Nanobody variants against eIF2B subunit alpha

The binder covers a patch of helices, strands and a loop near the C terminus of translation initiation factor eIF2B subunit alpha from Caenorhabditis elegans. Nonpolar and charged side chains share this surface. Every structure and binding effect described here is a computer prediction, not a measurement.

Target sequence: MVQESIISSFRGKLENDPSKSTSLATVETLLEVLDRSRATTVAEFQNELNQVVAALEKTDYSSTSIRSAADLFTRFTSLAPAALLDQEDFSQVLDLYRQRARSFIKNVRGSRAKISKCARLFFTHHMNILTHSYSKVVLETILDAHKSGYHLHVWVTESQPDASGKLVFEELKKNGVPTTLVLDSCVGYVMERIQAVLVGAEGVMETGGIINKIGTVNVCIIAKSRHVPVYVCAETIKFVREFPLNQADIPQEFKYRTSVIERNNLELEHPDVDYTAPEFLTLIITDVGAMKPEAVGEELIKMYI

Starting nanobody: QVQLQESGGGLVQAGGSLRLSCTTSGFTFSNYAMSWFRQAPGEEREFVGAISMYGDFTSYADSVKGRFTISRDNAKNTFYLQMNSLKTEDTAVYYCAADHRFYPGLMLDSTEDIYWGQGTQVTVSS

Backbone model:
Amino acid sequence: MVQESIISSFRGKLENDPSKSTSLATVETLLEVLDRSRATTVAEFQNELNQVVAALEKTDYSSTSIRSAADLFTRFTSLAPAALLDQEDFSQVLDLYRQRARSFIKNVRGSRAKISKCARLFFTHHMNILTHSYSKVVLETILDAHKSGYHLHVWVTESQPDASGKLVFEELKKNGVPTTLVLDSCVGYVMERIQAVLVGAEGVMETGGIINKIGTVNVCIIAKSRHVPVYVCAETIKFVREFPLNQADIPQEFKYRTSVIERNNLELEHPDVDYTAPEFLTLIITDVGAMKPEAVGEELIKMYI
Amino acid sequence: QVQLQESGGGLVQAGGSLRLSCTTSGFTFSNYAMSWFRQAPGEEREFVGAISMYGDFTSYADSVKGRFTISRDNAKNTFYLQMNSLKTEDTAVYYCAADHRFYPGLMLDSTEDIYWGQGTQVTVSS
């Protein structure tokens, strides 16, 4: 009943906005739970959240993303001074949690603008930028720089098999950004002309590596061989506590949707994502500033403590 | 233990030059962006400039652009501020700061993650 209503709300957030991350939808859903909560103890509230998270993890969406976002939500919202936890009226504790949760979600929603502003200082006039796949934060960053007067030329890979790069190409052209669409196999061919690679991430790993659309690791290896910097635009809500060492270590739910895994043998040659090790990345540009890949673990520690 | 120590402050006449140094220990310097801030009596702390971890990106407050230059030497764990064409309004206590995140411009969202020096006085007389 209550869990069914919450699950329906979660699905609705993702179905009504295809660009919304599973992570953001998770924390918005947990705020609804917190707003409705009548818990009288911290333990009662934690159990209420845990039951909802377990239900969300059984959906077709990434259980790793749901669990990571839920852990972050819980830590941010339930970090309270010991003196407040001794209050006789737990409703005051819940009100503090609600206040913190709203502030947290406001910051998450504003993350793309913060990333765009941070990234602006890494652009130069007459800069050739290569981007791979569709990332809304990367698109907003490029458009912000263009509006701010930077004379960019953007090289966009097709990003097969889903061809999402064609969407990026059309949107940039519509906004008057000089843009060239290239085959995925042409990355090495064009890299000599590129001053920076700009990509998004579906997940930022604790080691500072990223999981992103298939083909990203090829772009980053070629960029490193040519001494072209690789900037990753990613919201901190996409930081996850995972330690892949190679492509086989990628959690299967990132590679394929859960429903696809159970029905098809698609992992033989068509994974949706790949892993790029931190040595191929220059900086991760986030809503809390730009950092070296090596600093992600330290930032994750602060987020979960 | 983390330490940041500013040096090179002092009294200088308007139009003169001064070079501040910030020596660091207790952390891996090359993993941190570095910033200069200043605080005049009765005023809030003001951003002066920042340099990225690799030294390849800098950002300056509008009030100091073209007069101040920041640099870093990762081999010596040292961060510098070269101040030229000094004005009386540059009089302040100057602080160095270290953050593993590079904040272009003035983006101090949390002070608990920032290592601060003790400050060095710069006084510009007319």

Residues are numbered sequentially along each chain, without an antibody numbering scheme. At the start, the binder's CDR1 loop meets target K292, CDR2 spans target F122, L283 and K292, and CDR3 covers target loop residues V288 to M291 and nearby helices. Each variant is made from the best design so far, called the incumbent.

1. Problem: What follows from changing S to N at position 59 and H to G at position 100? Binder S59 grazes target L121, while H100 rests on target A295 and hydrogen-bonds to E299. Solution: Predicted binding is reduced, and the start remains the incumbent. No reliable pose emerges. Glycine cannot supply histidine's side-chain contacts and may loosen the loop, though either change could be responsible.

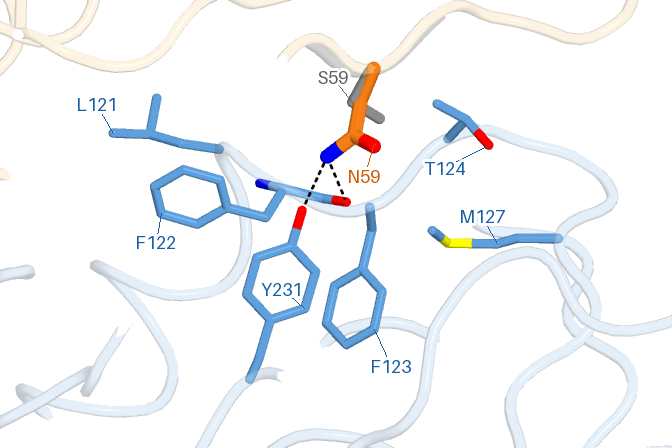
S to N at position 59 near target L121, F122 and Y231, with the old binder overlaid on the new pose, the old side chain gray, the new orange and target residues blue. Throughout, dashed lines are the polar contacts of just the one model drawn; the text counts only contacts that most of the models share.

2. Problem: Binder P104 lies against target C118 and L121, and binder M107 just reaches C118. How does the design fare with P to W at position 104 and M to L at position 107? Solution: The pair is expected to hurt and is dropped. The binder's placement is uncertain, but tryptophan may be too bulky for proline's spot on the helix.

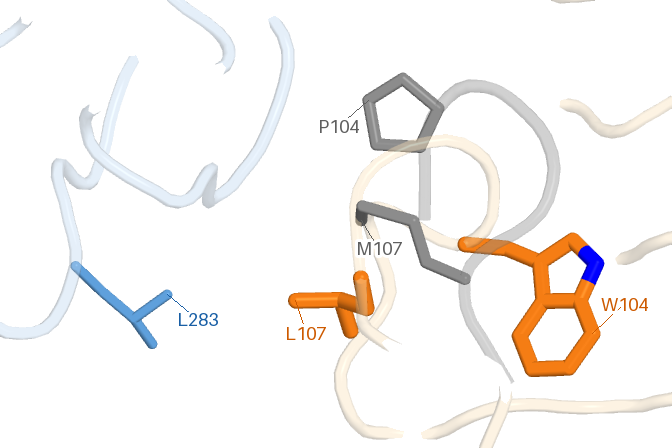
P to W at position 104 and M to L at position 107, with target L283 and the old binder superimposed on the new pose.

3. Problem: What about N to Y at position 31, together with S to N at position 59? Binder N31 hydrogen-bonds to target K292, and S59 brushes target L121. Solution: This variant has reduced predicted binding, so the incumbent stays. Without a dependable pose, losing the lysine hydrogen bond is only a possible cause, and N59 may also contribute.

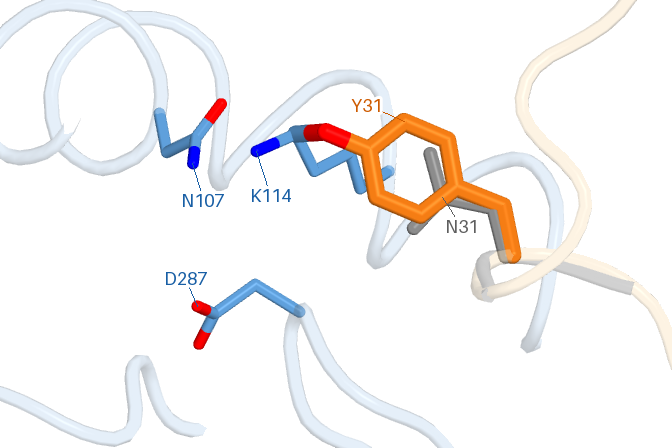
N to Y at position 31, with target N107, K114 and D287 and the old binder overlaid on the new pose.

4. Problem: Binder M53 sits against target M291 and K292, while S59 hardly meets target L121. What is the effect of M to W at position 53 with S to D at position 59? Solution: Predicted binding is greatly improved, and this variant becomes the incumbent. W53 keeps methionine's partners and adds target L283 and A290, while D59 settles against target L121. Binder Y54 gains a hydrogen bond to target K292, and binder R101 one to the backbone of target V288, although binder D113 loses its salt bridge to target K302. The broad indole ring probably covers this patch more fully, but the two changes are not tested separately.

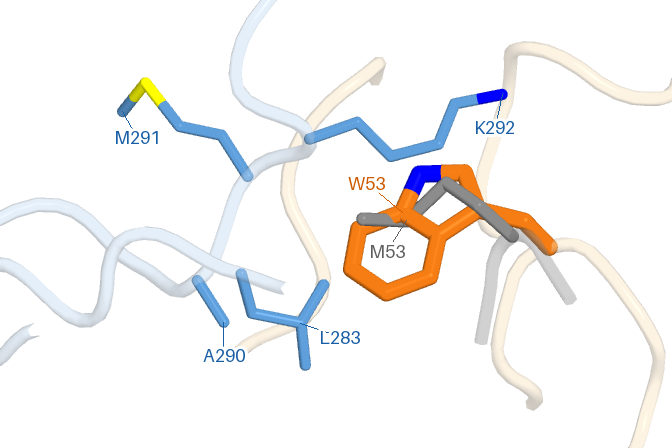
M to W at position 53, with target L283, A290, M291 and K292.

5. Problem: How does F to L at position 102 compare? Binder F102 contacts target L121 and F122, and its backbone hydrogen-bonds to that of target A290. Solution: This single change is expected to hurt badly and is discarded. No trustworthy pose is found. Leucine is also nonpolar, so the site probably depends on the size or flat face of the ring.

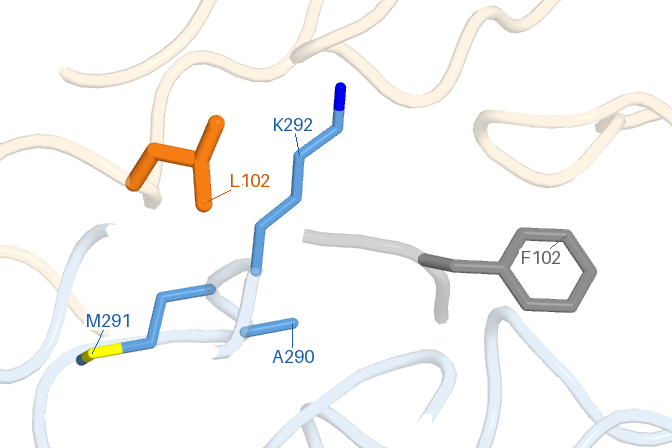
F to L at position 102, with target A290, M291 and K292 and the old binder superimposed on the new pose.

6. Problem: Binder S30 makes a backbone hydrogen bond to target K292, and W53 covers target L283 and A290 to K292. What happens with S to E at position 30 and W to M at position 53? Solution: Predicted binding is sharply reduced, and neither change is kept. The pose is unresolved. Giving up the indole's wider coverage is a plausible cause, with the glutamate's share unknown.

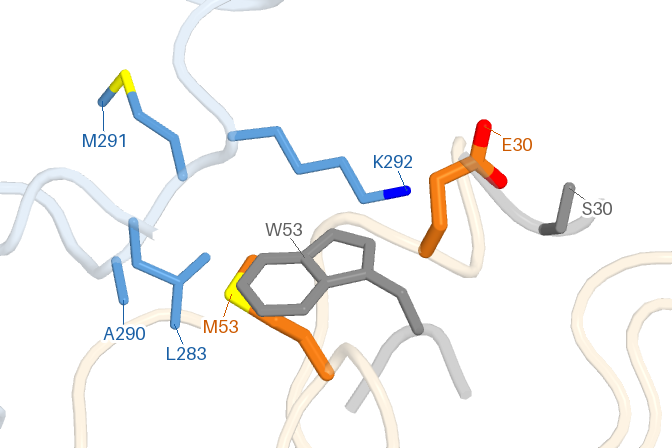
W to M at position 53 and S to E at position 30, with target L283, A290, M291 and K292.

7. Problem: Take W to F at position 53 and D to E at position 113. Binder W53 spans target L283 and A290 to K292, whereas D113 now only skims target K302. Which way does the prediction move? Solution: Together these are expected to hurt greatly, leaving the incumbent in place. The binder has no clear placement. A smaller ring may be an inadequate substitute for tryptophan, though the longer acid could matter too.

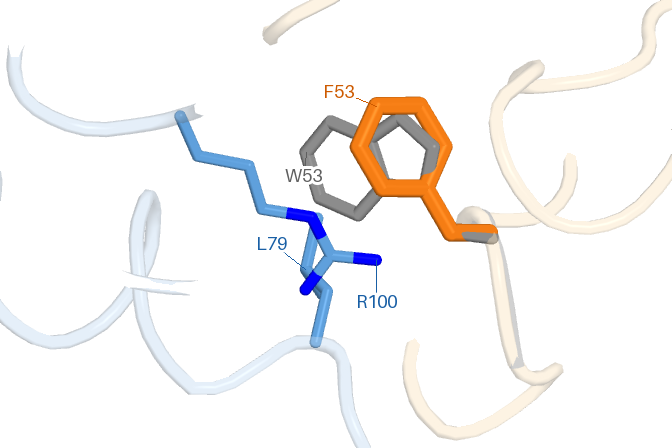
W to F at position 53, with target L79 and R100 and the old binder overlaid on the new pose.

8. Problem: What comes of W to M at position 53 plus H to L at position 100? Binder W53 occupies its patch beside target M291, and H100 touches target A295 and hydrogen-bonds to E299. Solution: The result is much reduced predicted binding, and the variant is set aside. Its contacts cannot be read reliably. Leucine's side chain cannot hydrogen-bond, so the pair may weaken two sites at once.

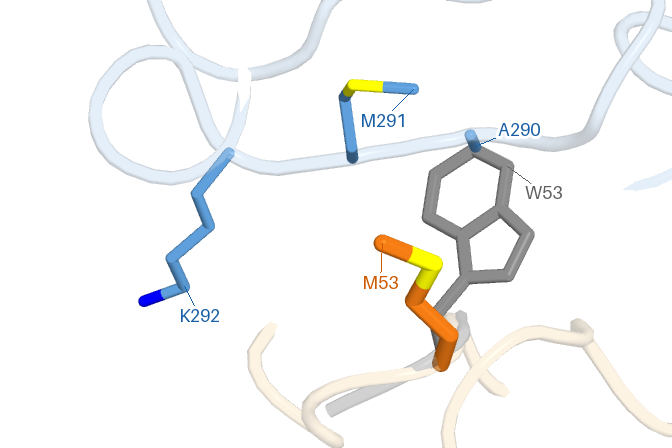
W to M at position 53, with target A290, M291 and K292 and the old binder superimposed on the new pose.

9. Problem: And if W to M at position 53 comes with H to Y at position 100? The old contacts are again W53 on target L283 and A290 to K292, and H100 on target A295 and E299. Solution: Predicted binding is strongly reduced, and the incumbent holds. No pose is convincing. Three variants restoring methionine all fare poorly despite retaining D59, which points toward W53 as important, although each carries a second change.

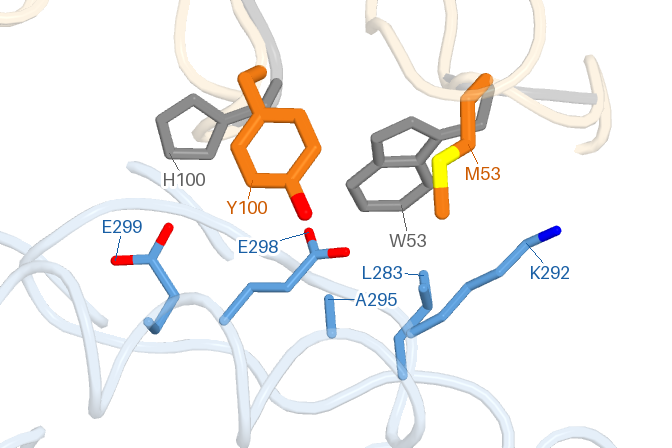
H to Y at position 100 and W to M at position 53, with target L283, K292, A295, E298 and E299.

10. Problem: In the incumbent, N31 hydrogen-bonds to target K292 and M107 leans on target K114. What do N to D at position 31 and M to W at position 107 do? Solution: They are expected to help, and both are carried forward. D31 forms a salt bridge with target K292, W107 contacts target K114 and V288, and binder D113 regains its bridge to target K302. Charge pairing and a larger nonpolar surface could each explain the gain.

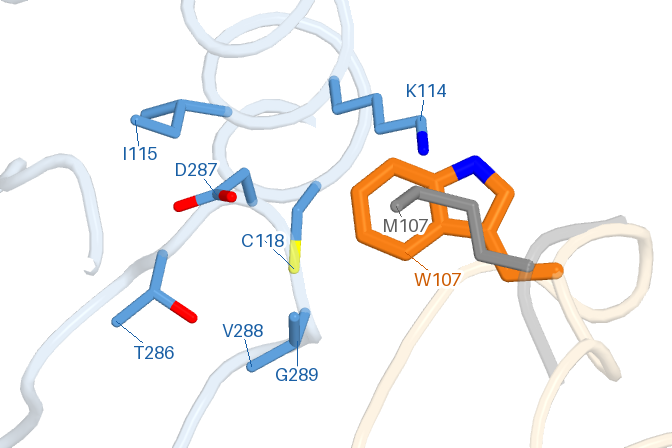
M to W at position 107, with target K114, C118, D287 and V288.

11. Problem: Binder D31 pairs its charge with target K292. What is the outcome of D to E at position 31? Solution: Predicted binding is greatly reduced, so aspartate stays. E31 scarcely meets the lysine, binder S30 and Y54 lose their hydrogen bonds to it, and binder D113 loses its salt bridge. New packing by binder R101 on target M291 and binder W107 on target I115 and K117 does not compensate. One extra methylene apparently misplaces the charge and disturbs the neighbouring bonds.

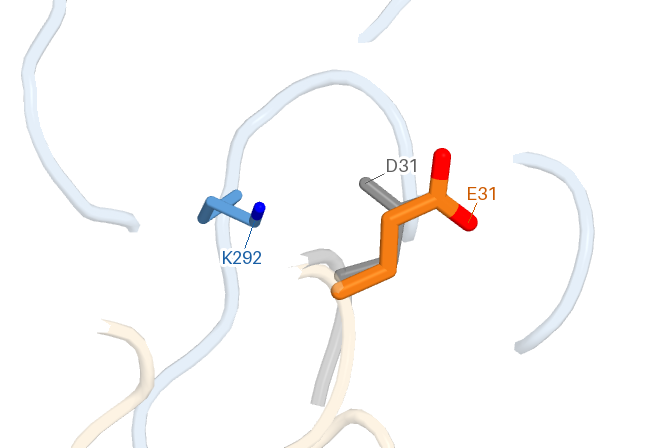
D to E at position 31, with target K292.

12. Problem: Binder L106 has no consistent contact with the target. What does L to E at position 106 bring? Solution: With improved predicted binding, this variant becomes the incumbent. E106 lies against target K117 and forms a salt bridge with it, and binder P104 now touches that lysine too. The likely benefit is a charge partner for K117, gained without giving up a steady contact.

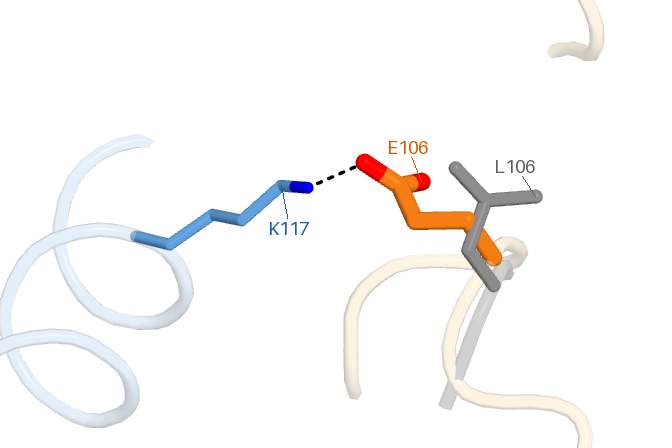
L to E at position 106, with target K117.

13. Problem: How do W to Y at position 53 and R to F at position 101 fare? Binder W53 covers target L283 and A290 to K292, while R101 rests on target V288 and hydrogen-bonds to its backbone. Solution: The combination is expected to hurt severely and is not kept. Y53 contacts target L283 and K292 and hydrogen-bonds to the A290 backbone, but leaves M291. F101 touches target V288, G289 and M291 without arginine's hydrogen bond. Among other shifts, binder H100 loses its bond to target E299. The smaller ring at 53 and the lost polar contacts may both count.

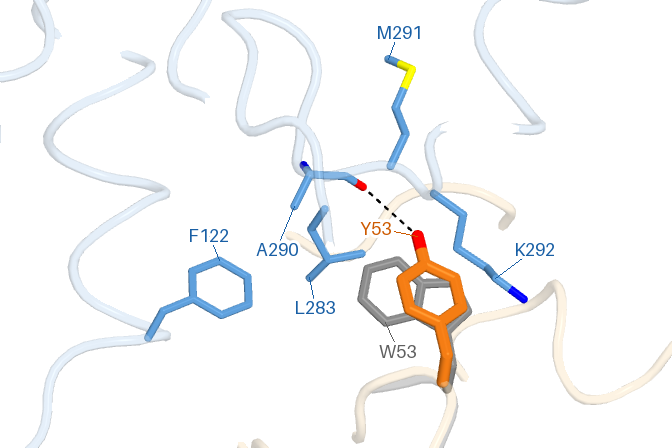
W to Y at position 53, with target F122, L283, A290, M291 and K292.

14. Problem: Binder H100 contacts target A295 and E299, and P104 sits against target K117, C118 and L121. What results from H to S at position 100 and P to Y at position 104? Solution: Predicted binding is reduced, and the incumbent stands. S100 only grazes target A290 and E298, and Y104 retains target K117 and C118 but loses L121. Binder R101 also comes near the like charge of target K302. That repulsion and the lost contacts, including the E299 hydrogen bond, are plausible causes.

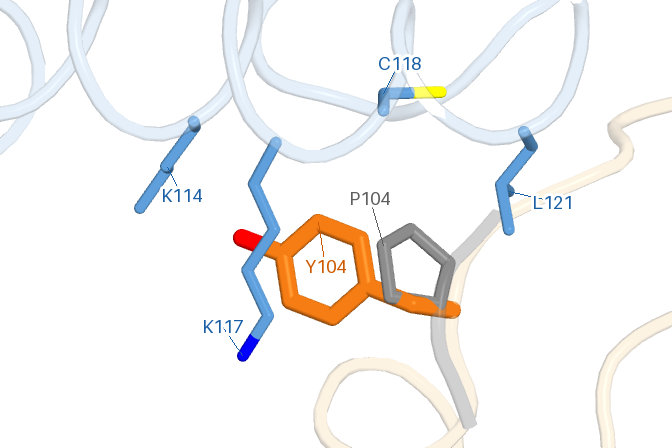
P to Y at position 104, with target K114, K117, C118 and L121.

The best design overall is variant 12, whose predicted binding is greatly improved over the start and whose interface is confidently modelled. It carries D31, W53, D59, E106 and W107.

Final sequence: QVQLQESGGGLVQAGGSLRLSCTTSGFTFSDYAMSWFRQAPGEEREFVGAISWYGDFTDYADSVKGRFTISRDNAKNTFYLQMNSLKTEDTAVYYCAADHRFYPGEWLDSTEDIYWGQGTQVTVSS

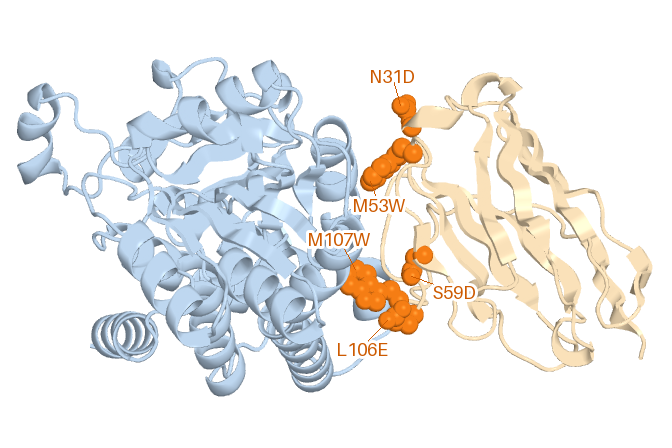
The final complex, with the target pale blue, the binder pale orange and side chains that differ from the start as orange spheres.

Against this target, the predictions favor large rings on the nonpolar surface: binder W53 over target L283 and A290 to K292, and binder F102 against target L121 and F122. Binder W107 and D59 add contacts, though their individual worth is unknown. The predictions also favor acids facing the target's lysines, with binder D31 at K292, E106 at K117 and D113 at K302. At binder position 31, length matters as well as charge.

They further favor keeping binder H100 and R101 for their hydrogen bonds and compact P104 against the helix, although that evidence comes from paired changes. The clearest things to avoid in the binder are leucine at 102 and glutamate at 31, followed by any of the smaller side chains tried in place of tryptophan at 53.